# Fitting an antibody to a bacterial iron-sulfur protein

The target is a bacterial (2Fe-2S)-binding protein.

Target sequence: MFVAEKKLIHVTSTSDIPNTGFSFEVKNRKIALYMIKDKVYALDDRCTHMRIQMTKGFRNGDIIGCPVHGALFDIATGKVLQAPAYRDIPTFDVIVKNGEVYFDTDQIVDAPELKF

Starting antibody Fv: VH: EVKLHQSGAELVNPGASVKISCKAPGYTIRLSNIEWVKQRPGHGLEWIGEILPIFDFINYNEKFKDKATFTADTSSNTAYMQLSSLTSDDSAVYYCAKSGFNYWGQGTTVTVSS VL: DIELTQSPSSMYASLGERVTITCKASQDIDISLNWFQQKPGKSPKTLIYHADKLQDGVPSRFSGSGSGQDYSLIISSLEFEDMGIYYCLQNFGLTTTFGGGTKLELK

Co-folded model of the target and the binder:
Amino acid sequence: MFVAEKKLIHVTSTSDIPNTGFSFEVKNRKIALYMIKDKVYALDDRCTHMRIQMTKGFRNGDIIGCPVHGALFDIATGKVLQAPAYRDIPTFDVIVKNGEVYFDTDQIVDAPELKF
Amino acid sequence: EVKLHQSGAELVNPGASVKISCKAPGYTIRLSNIEWVKQRPGHGLEWIGEILPIFDFINYNEKFKDKATFTADTSSNTAYMQLSSLTSDDSAVYYCAKSGFNYWGQGTTVTVSS
Amino acid sequence: DIELTQSPSSMYASLGERVTITCKASQDIDISLNWFQQKPGKSPKTLIYHADKLQDGVPSRFSGSGSGQDYSLIISSLEFEDMGIYYCLQNFGLTTTFGGGTKLELK
């Protein structure tokens, strides 16, 4: 039986994730990590309205805002909550083990939402 | 259905100020990006700026930075635009809008007397 | 600021004709362009968002296209109710701007 190995990278500790998000890069794509309570969420770090990092934007609770024109998204689902963005932010899976965050780099493929 | 309701028409003297209100019944203004737009008779649309109260975010068109002041009162669910030092060029219809301009107020006509 | 130049500024067209209105941006705006219709005495109404997405409730005879700096609004078969002024808007830059408008009248 053949078992394919995942290409996991260590990203950061959960304790090092700022409230406004932790940005890291995989295959020239920026990914943002956010904490809600004790759970880590991963989103594309790019506003679907503009090519600006969401981790340089705003946060209130479970809602993040683009730093330009106030597009709003839900952290847990990536869903767009308010124009001017009209598309959800792509989400990614993470693995958290003993307070350490790992990311499977095979998740980074061409996504339709990235071609605005 | 979402409806933005603006305060009524204003007839004002040159040099005065006016404050236009914009209410969003059924929506929380705190979570709303409220846009303000000017339209003079026979002219097109001009963007004045925007406010997003949840983040204390305000972004003015540079052309209007010294003319307009945005505020919001989340307890009364109302956004405001104050126009100062009024001249005849400020005579126009002023709109508020939200959700990427998907919802518009009915407009507030401001007339600056000569 | 990003300037939007609409063409034509006004036009006459007959019922059933195909109408094309263009909007040229002074720089690449990455499909961050909307089209609005305004009828006399009324607030503007969104027709097209994100360059080519039809707003809910807008007749399918309306469509949008374009990328980069060059965008078009198309009415495939003009109806009497389509008379009014059409505006483009970009919100790619920090300052949102409107095109100068296109007045569409029946021939």
């Amino acid at each position: 039986m053949f078992v394919a190995e995942k290409k996991l990278i260590h990203v950061t500790s959960t304790s090092d994730i700022p409230n406004t998000g932790f940005s890291f890069e995989v295959k020239n794509r920026k990914i943002a990590l956010y904490m809600i309570k004790d759970k880590v969420y991963a989103l594309d770090d790019r506003c679907t309205h503009m090519r600006i990092q969401m981790t340089k934007g705003f946060r209130n609770g479970d809602i993040i805002g683009c730093p330009v024109h106030g597009a709003l998204f839900d952290i847990a689902t990536g869903k767009v909550l308010q124009a001017p963005a009209y598309r959800d932010i792509p989400t990614f899976d993470v693995i958290v083990k003993n307070g350490e965050v790992y990311f499977d780099t095979d998740q980074i493929v061409d996504a339709p939402e990235l071609k605005f | 259905e979402v409806k933005l309701h603006q305060s009524g028409a204003e007839l004002v003297n040159p040099g005065a100020s006016v404050k236009i209100s914009c209410k969003a019944p059924g929506y929380t203004i705190r979570l709303s990006n409220i846009e303000w737009v000017k339209q003079r008779p026979g002219h097109g649309l001009e963007w004045i700026g925007e406010i997003l109260p949840i983040f204390d975010f305000i972004n003015y068109n540079e052309k209007f930075k010294d003319k307009a002041t945005f505020t919001a009162d989340t307890s009364s669910n109302t956004a405001y635009m104050q126009l100062s030092s009024l001249t005849s060029d400020d005579s126009a219809v002023y709109y508020c809008a939200k959700s990427g301009f998907n919802y518009w107020g009915q407009g507030t006509t401001v007339t600056v007397s000569s | 600021d990003i300037e939007l130049t609409q063409s034509p500024s006004s036009m006459y067209a007959s019922l059933g004709e195909r109408v094309t209105i263009t909007c040229k941006a002074s720089q690449d705006i990455d499909i961050s362009l909307n089209w609005f219709q305004q009828k006399p005495g009324k607030s503007p109404k969104t027709l097209i968002y994100h360059a080519d997405k039809l707003q809910d409730g807008v007749p399918s005879r309306f469509s949008g296209s374009g990328s980069g700096q060059d965008y078009s609004l198309i009415i495939s078969s003009l109806e009497f109710e389509d008379m009014g002024i059409y505006y483009c808007l970009q919100n790619f830059g920090l300052t949102t701007t409107f095109g100068g408008g296109t007045k569409l009248e029946l021939k």

The site spans loop residues H49, M50, I52, P67–H69, Q82–P84, Y86 and R87, plus strand residues F58, N60, C66 and G70. Target residues are unprefixed, while H: and L: mark the antibody's heavy and light chains, each numbered sequentially.

All structures and outcomes here are computed, not measured. Each step makes swaps in the incumbent, the best design so far, and is compared with it.

## Step 1

Problem: What does H:I54→N/H:F55→W do in CDR-H2?

Solution: The pair is predicted to be deleterious. H:I54 rests on N60, and H:F55 on F58, R59, N60, G65 and L72. The variant cannot be placed reliably, so whether added polarity or bulk is responsible remains unclear.

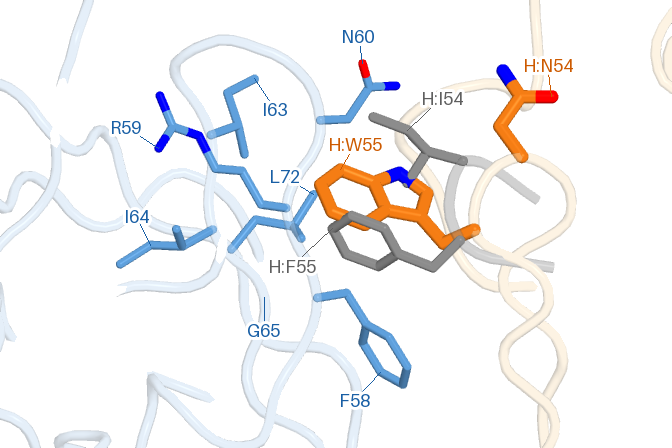
H:I54→N/H:F55→W near F58, N60 and L72, with old side chains gray, new ones orange and target residues blue. Throughout, dashed lines are the polar contacts of just the one model drawn; some don't hold up in repeat predictions, and the text doesn't count them.

## Step 2

Problem: How does H:N33→H/H:E50→S fare?

Solution: It is predicted to be neutral, and the incumbent stays. H:H33 keeps hydrogen bonds to Q82 and the H69 backbone and adds packing on G70. The short H:S50 gives up glutamate's hydrogen bond and packing with H69. Gains and losses may cancel.

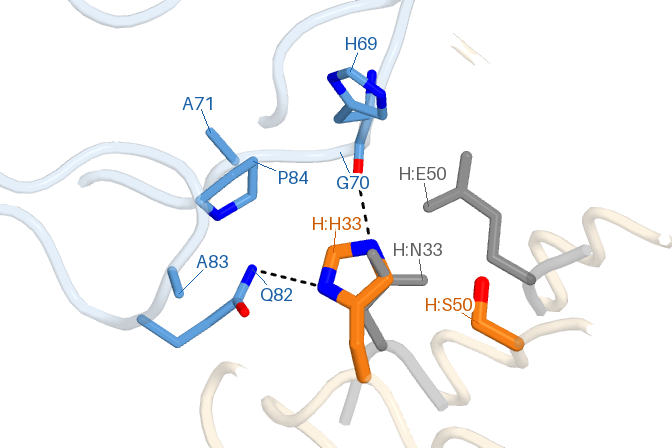
H:N33→H/H:E50→S beside H69, G70 and Q82.

## Step 3

Problem: What follows from H:E50→L/L:F92→A?

Solution: Computed binding goes up, giving a new incumbent. H:L50 loses the hydrogen bond to H69 but still packs against it. In CDR-L3, L:A92 settles against M50, which phenylalanine only grazed. The smaller residue may allow a closer fit, though neither swap is tested alone.

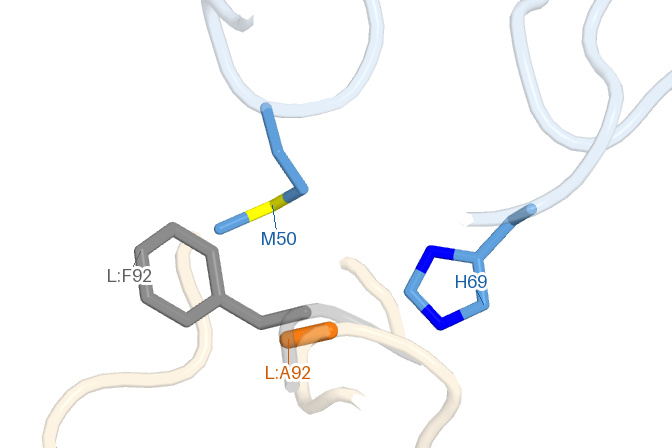
L:F92→A with M50 and H69.

## Step 4

Problem: Where does H:L50→Y/H:I54→L/H:S99→G rank?

Solution: It ranks level with the incumbent, which remains. H:Y50 adds a hydrogen bond to the V68 backbone, and H:L54 extends its packing to L72. Glycine removes the H:S99 hydrogen bond to Q82, perhaps offsetting these additions, although H:N33 gains one.

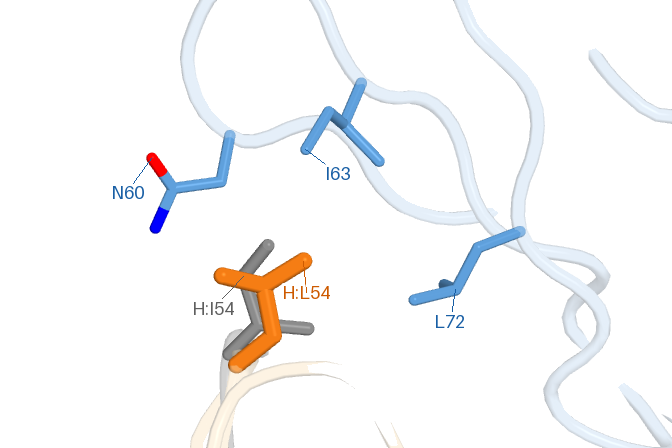
H:I54→L among N60, I63 and L72.

## Step 5

Problem: What is the effect of H:F55→E/L:G93→T?

Solution: It is computed to be strongly unfavorable, and no dependable pose emerges. Glutamate puts a charge where phenylalanine covered F58, I64 and L72. Threonine adds a branched side chain where L:G93 hydrogen-bonds to H69 through its backbone. Either could disturb the fit.

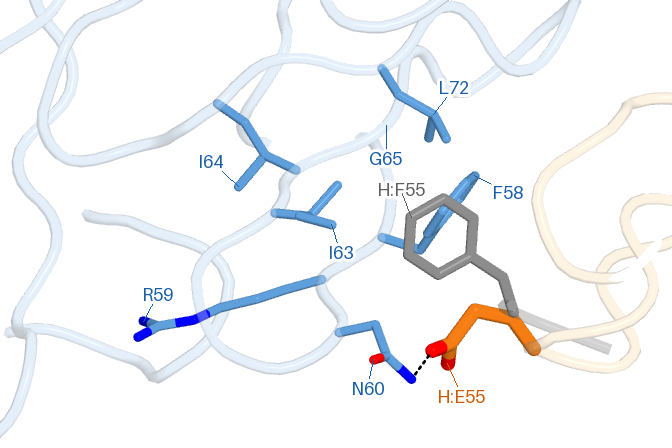
H:F55→E near F58, I64 and L72.

## Step 6

Problem: How does H:L50→D/H:F55→N/L:N91→Y compare?

Solution: The trio is predicted to be beneficial and becomes the incumbent. The antibody shifts on the target. H:N55 trades phenylalanine's broad packing for a hydrogen bond to the P67 backbone, while H:L31 takes up F58 and N60. H:D50 only brushes H69, where leucine packed.

L:Y91 loses a backbone hydrogen bond to H69, keeps one to H49, and lays its ring against P84 and Y86. The gain plausibly reflects the whole rearrangement, which makes the ring at H:55 dispensable.

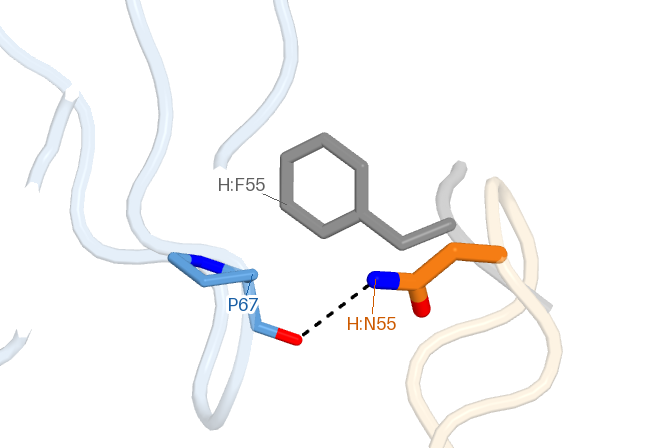
H:F55→N beside P67, with the old binder laid onto the new pose.

## Step 7

Problem: What happens with H:L31→I/H:F57→I?

Solution: The variant ranks worse. H:I31 retains F58 but loses leucine's contact with N60, and H:I57 merely skims V68, against which phenylalanine packed. These isoleucines, though hydrophobic, seem to lack the necessary reach.

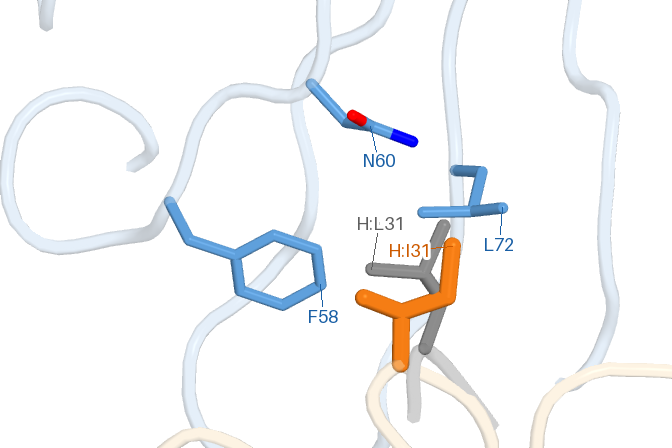
H:L31→I with F58, N60 and L72.

## Step 8

Problem: How does L:D30→S/L:G93→E affect the design?

Solution: Computed binding goes down sharply. In CDR-L1, uncharged serine cannot keep the L:D30 salt bridge to R87. L:E93, like glycine, makes little contact, but neighboring L:L94 loses its backbone hydrogen bond to H69. Both losses may matter.

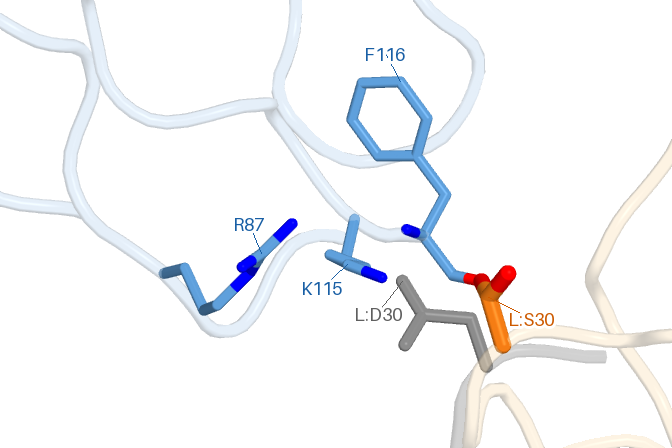
L:D30→S near R87, K115 and F116.

## Step 9

Problem: What comes of H:S32→T/L:D30→A?

Solution: The result is far inferior by the score. Alanine removes the R87 salt bridge, while H:T32 touches Q82 as lightly as serine did. Together with step 8, this suggests the charge pair matters, though threonine may also contribute.

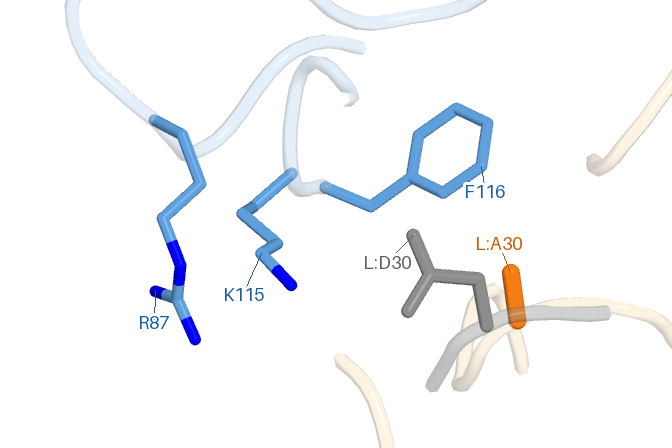
L:D30→A near R87, K115 and F116.

## Step 10

Problem: What does H:F57→M/H:N59→L/H:S99→Y yield?

Solution: These swaps are computed to be unfavorable. H:M57 keeps V68 and H:L59 gains packing on H69. In CDR-H3, H:Y99 exchanges serine's hydrogen bond to the A83 backbone for packing on H69, A83 and P84. The added bulk may displace other contacts, since H:L52 leaves P67 and L:L94 leaves M50.

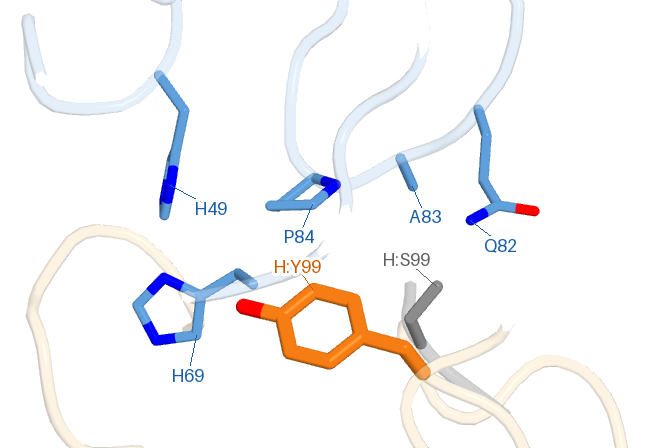
H:S99→Y among H69, A83 and P84.

## Step 11

Problem: How does H:L31→F/L:Y91→I perform?

Solution: Computed binding is essentially unchanged, so the incumbent holds. H:F31 still covers F58 and N60, and L:I91 preserves both the P84 and Y86 packing and the backbone hydrogen bond to H49. Both positions appear to accept aromatic or aliphatic side chains.

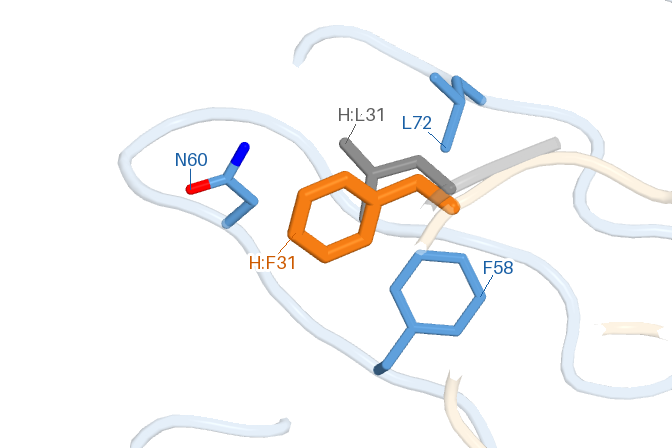
H:L31→F with F58, N60 and L72.

## Step 12

Problem: What results from H:L31→Y/H:N33→A in CDR-H1?

Solution: This design ranks better and takes over as incumbent. H:Y31 keeps leucine's contacts. H:A33 still packs on H69 and hydrogen-bonds to it backbone to backbone, needing no polar side chain. H:D50 gains a hydrogen bond to H69, and H:L52 gains V68 and H69. Alanine may let this loop sit closer, outweighing hydrogen bonds lost at H:S99 and L:L94.

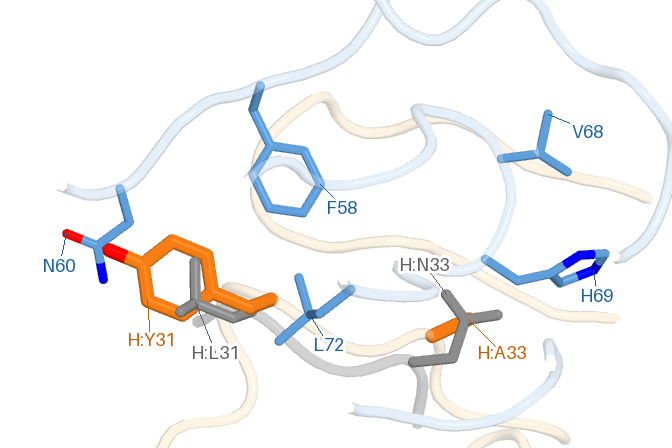
H:L31→Y/H:N33→A with F58, N60 and H69.

## Step 13

Problem: Where does H:S32→T/H:L52→M leave the design?

Solution: It is predicted to be strongly deleterious. H:M52 keeps leucine's packing on V68, H69 and G70 but exchanges P67 for F58. H:T32 remains peripheral. Such modest changes do not explain the drop, though H:S32→T also appears in step 9.

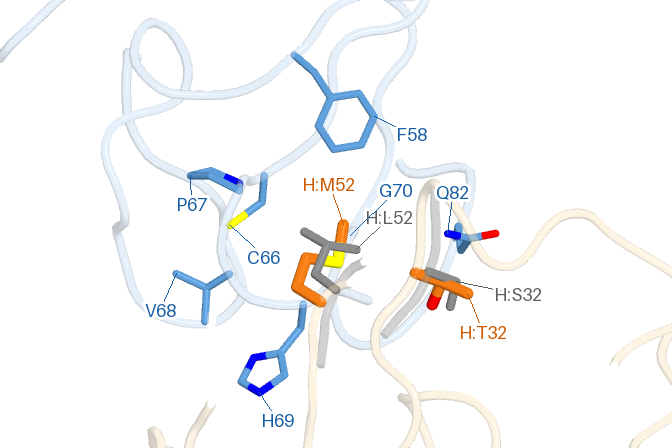
H:S32→T/H:L52→M around F58, P67–G70 and Q82.

## Step 14

Problem: What does L:S32→N/L:L94→Y bring?

Solution: The pair is superior by the score and is carried forward. Leucine packed only on M50, whereas L:Y94 spans M50, I52 and V68. L:N32 lightly touches H49 and P84, where serine had no lasting contact. Broader cover of the hydrophobic patch is the likelier explanation.

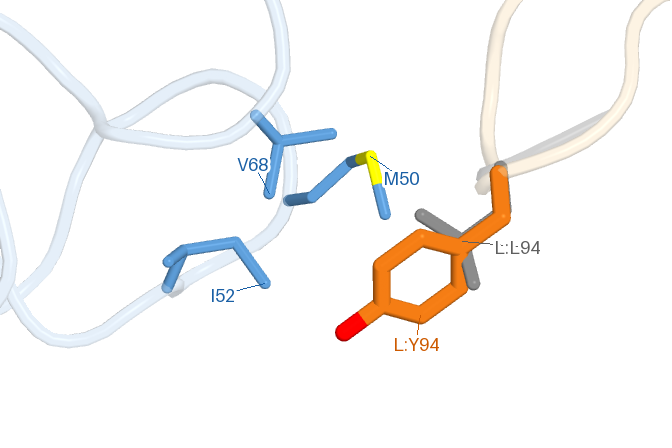
L:L94→Y against M50, I52 and V68.

## Step 15

Problem: How does H:Y31→L/L:A92→F/L:G93→D rank?

Solution: It ranks worse. H:L31 keeps tyrosine's contacts with F58, N60 and Q82, while L:F92 and L:D93 graze the target much as their predecessors did. The contacts offer no clear cause.

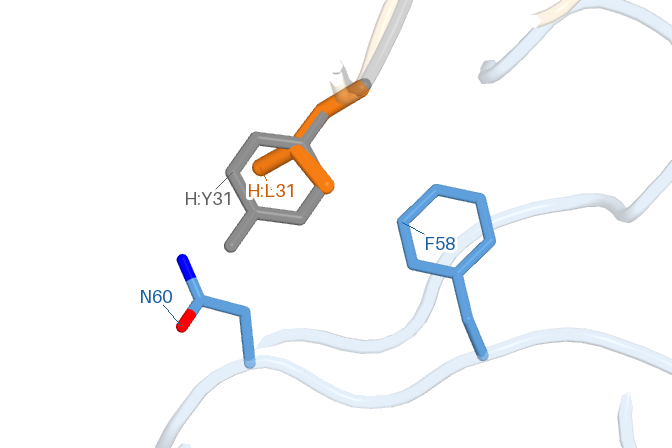
H:Y31→L beside F58 and N60.

## What the predictions favor

The best design comes from step 14 and ranks far better than the start, with a confidently modelled interface. It carries H:L31→Y/H:N33→A/H:E50→D/H:F55→N/L:S32→N/L:N91→Y/L:F92→A/L:L94→Y.

Final sequence: VH: EVKLHQSGAELVNPGASVKISCKAPGYTIRYSAIEWVKQRPGHGLEWIGDILPINDFINYNEKFKDKATFTADTSSNTAYMQLSSLTSDDSAVYYCAKSGFNYWGQGTTVTVSS VL: DIELTQSPSSMYASLGERVTITCKASQDIDINLNWFQQKPGKSPKTLIYHADKLQDGVPSRFSGSGSGQDYSLIISSLEFEDMGIYYCLQYAGYTTTFGGGTKLELK

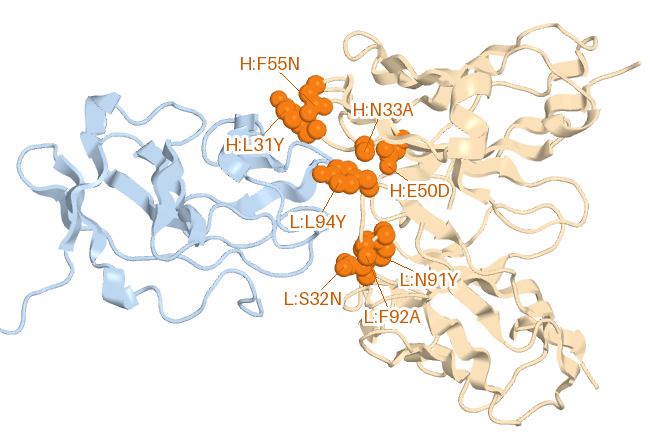
The final complex, with the target pale blue, the binder pale orange and side chains that differ from the start as orange spheres.

Because swaps come in groups, individual preferences are inferences. Around the P67–G70 loop, the predictions favor a small residue at H:33, leucine at H:52 and phenylalanine at H:57. Short polar residues supply hydrogen bonds, from H:D50 to H69 and from H:N55 to the P67 backbone.

On either side, they favor sizable packing groups: tyrosine at H:31 over F58 and N60, tyrosine or isoleucine at L:91 against P84 and Y86, and tyrosine at L:94 across M50, I52 and V68. L:Y49 and L:H50 also pack on Y86, H:K98 hydrogen-bonds to Q82, and acidic L:D30 pairs with R87.

The predictions argue against removing that acid, replacing L:G93 or introducing threonine at H:32, since every design with one of these changes ranks worse. They also counsel caution with bulk at L:92 and H:99.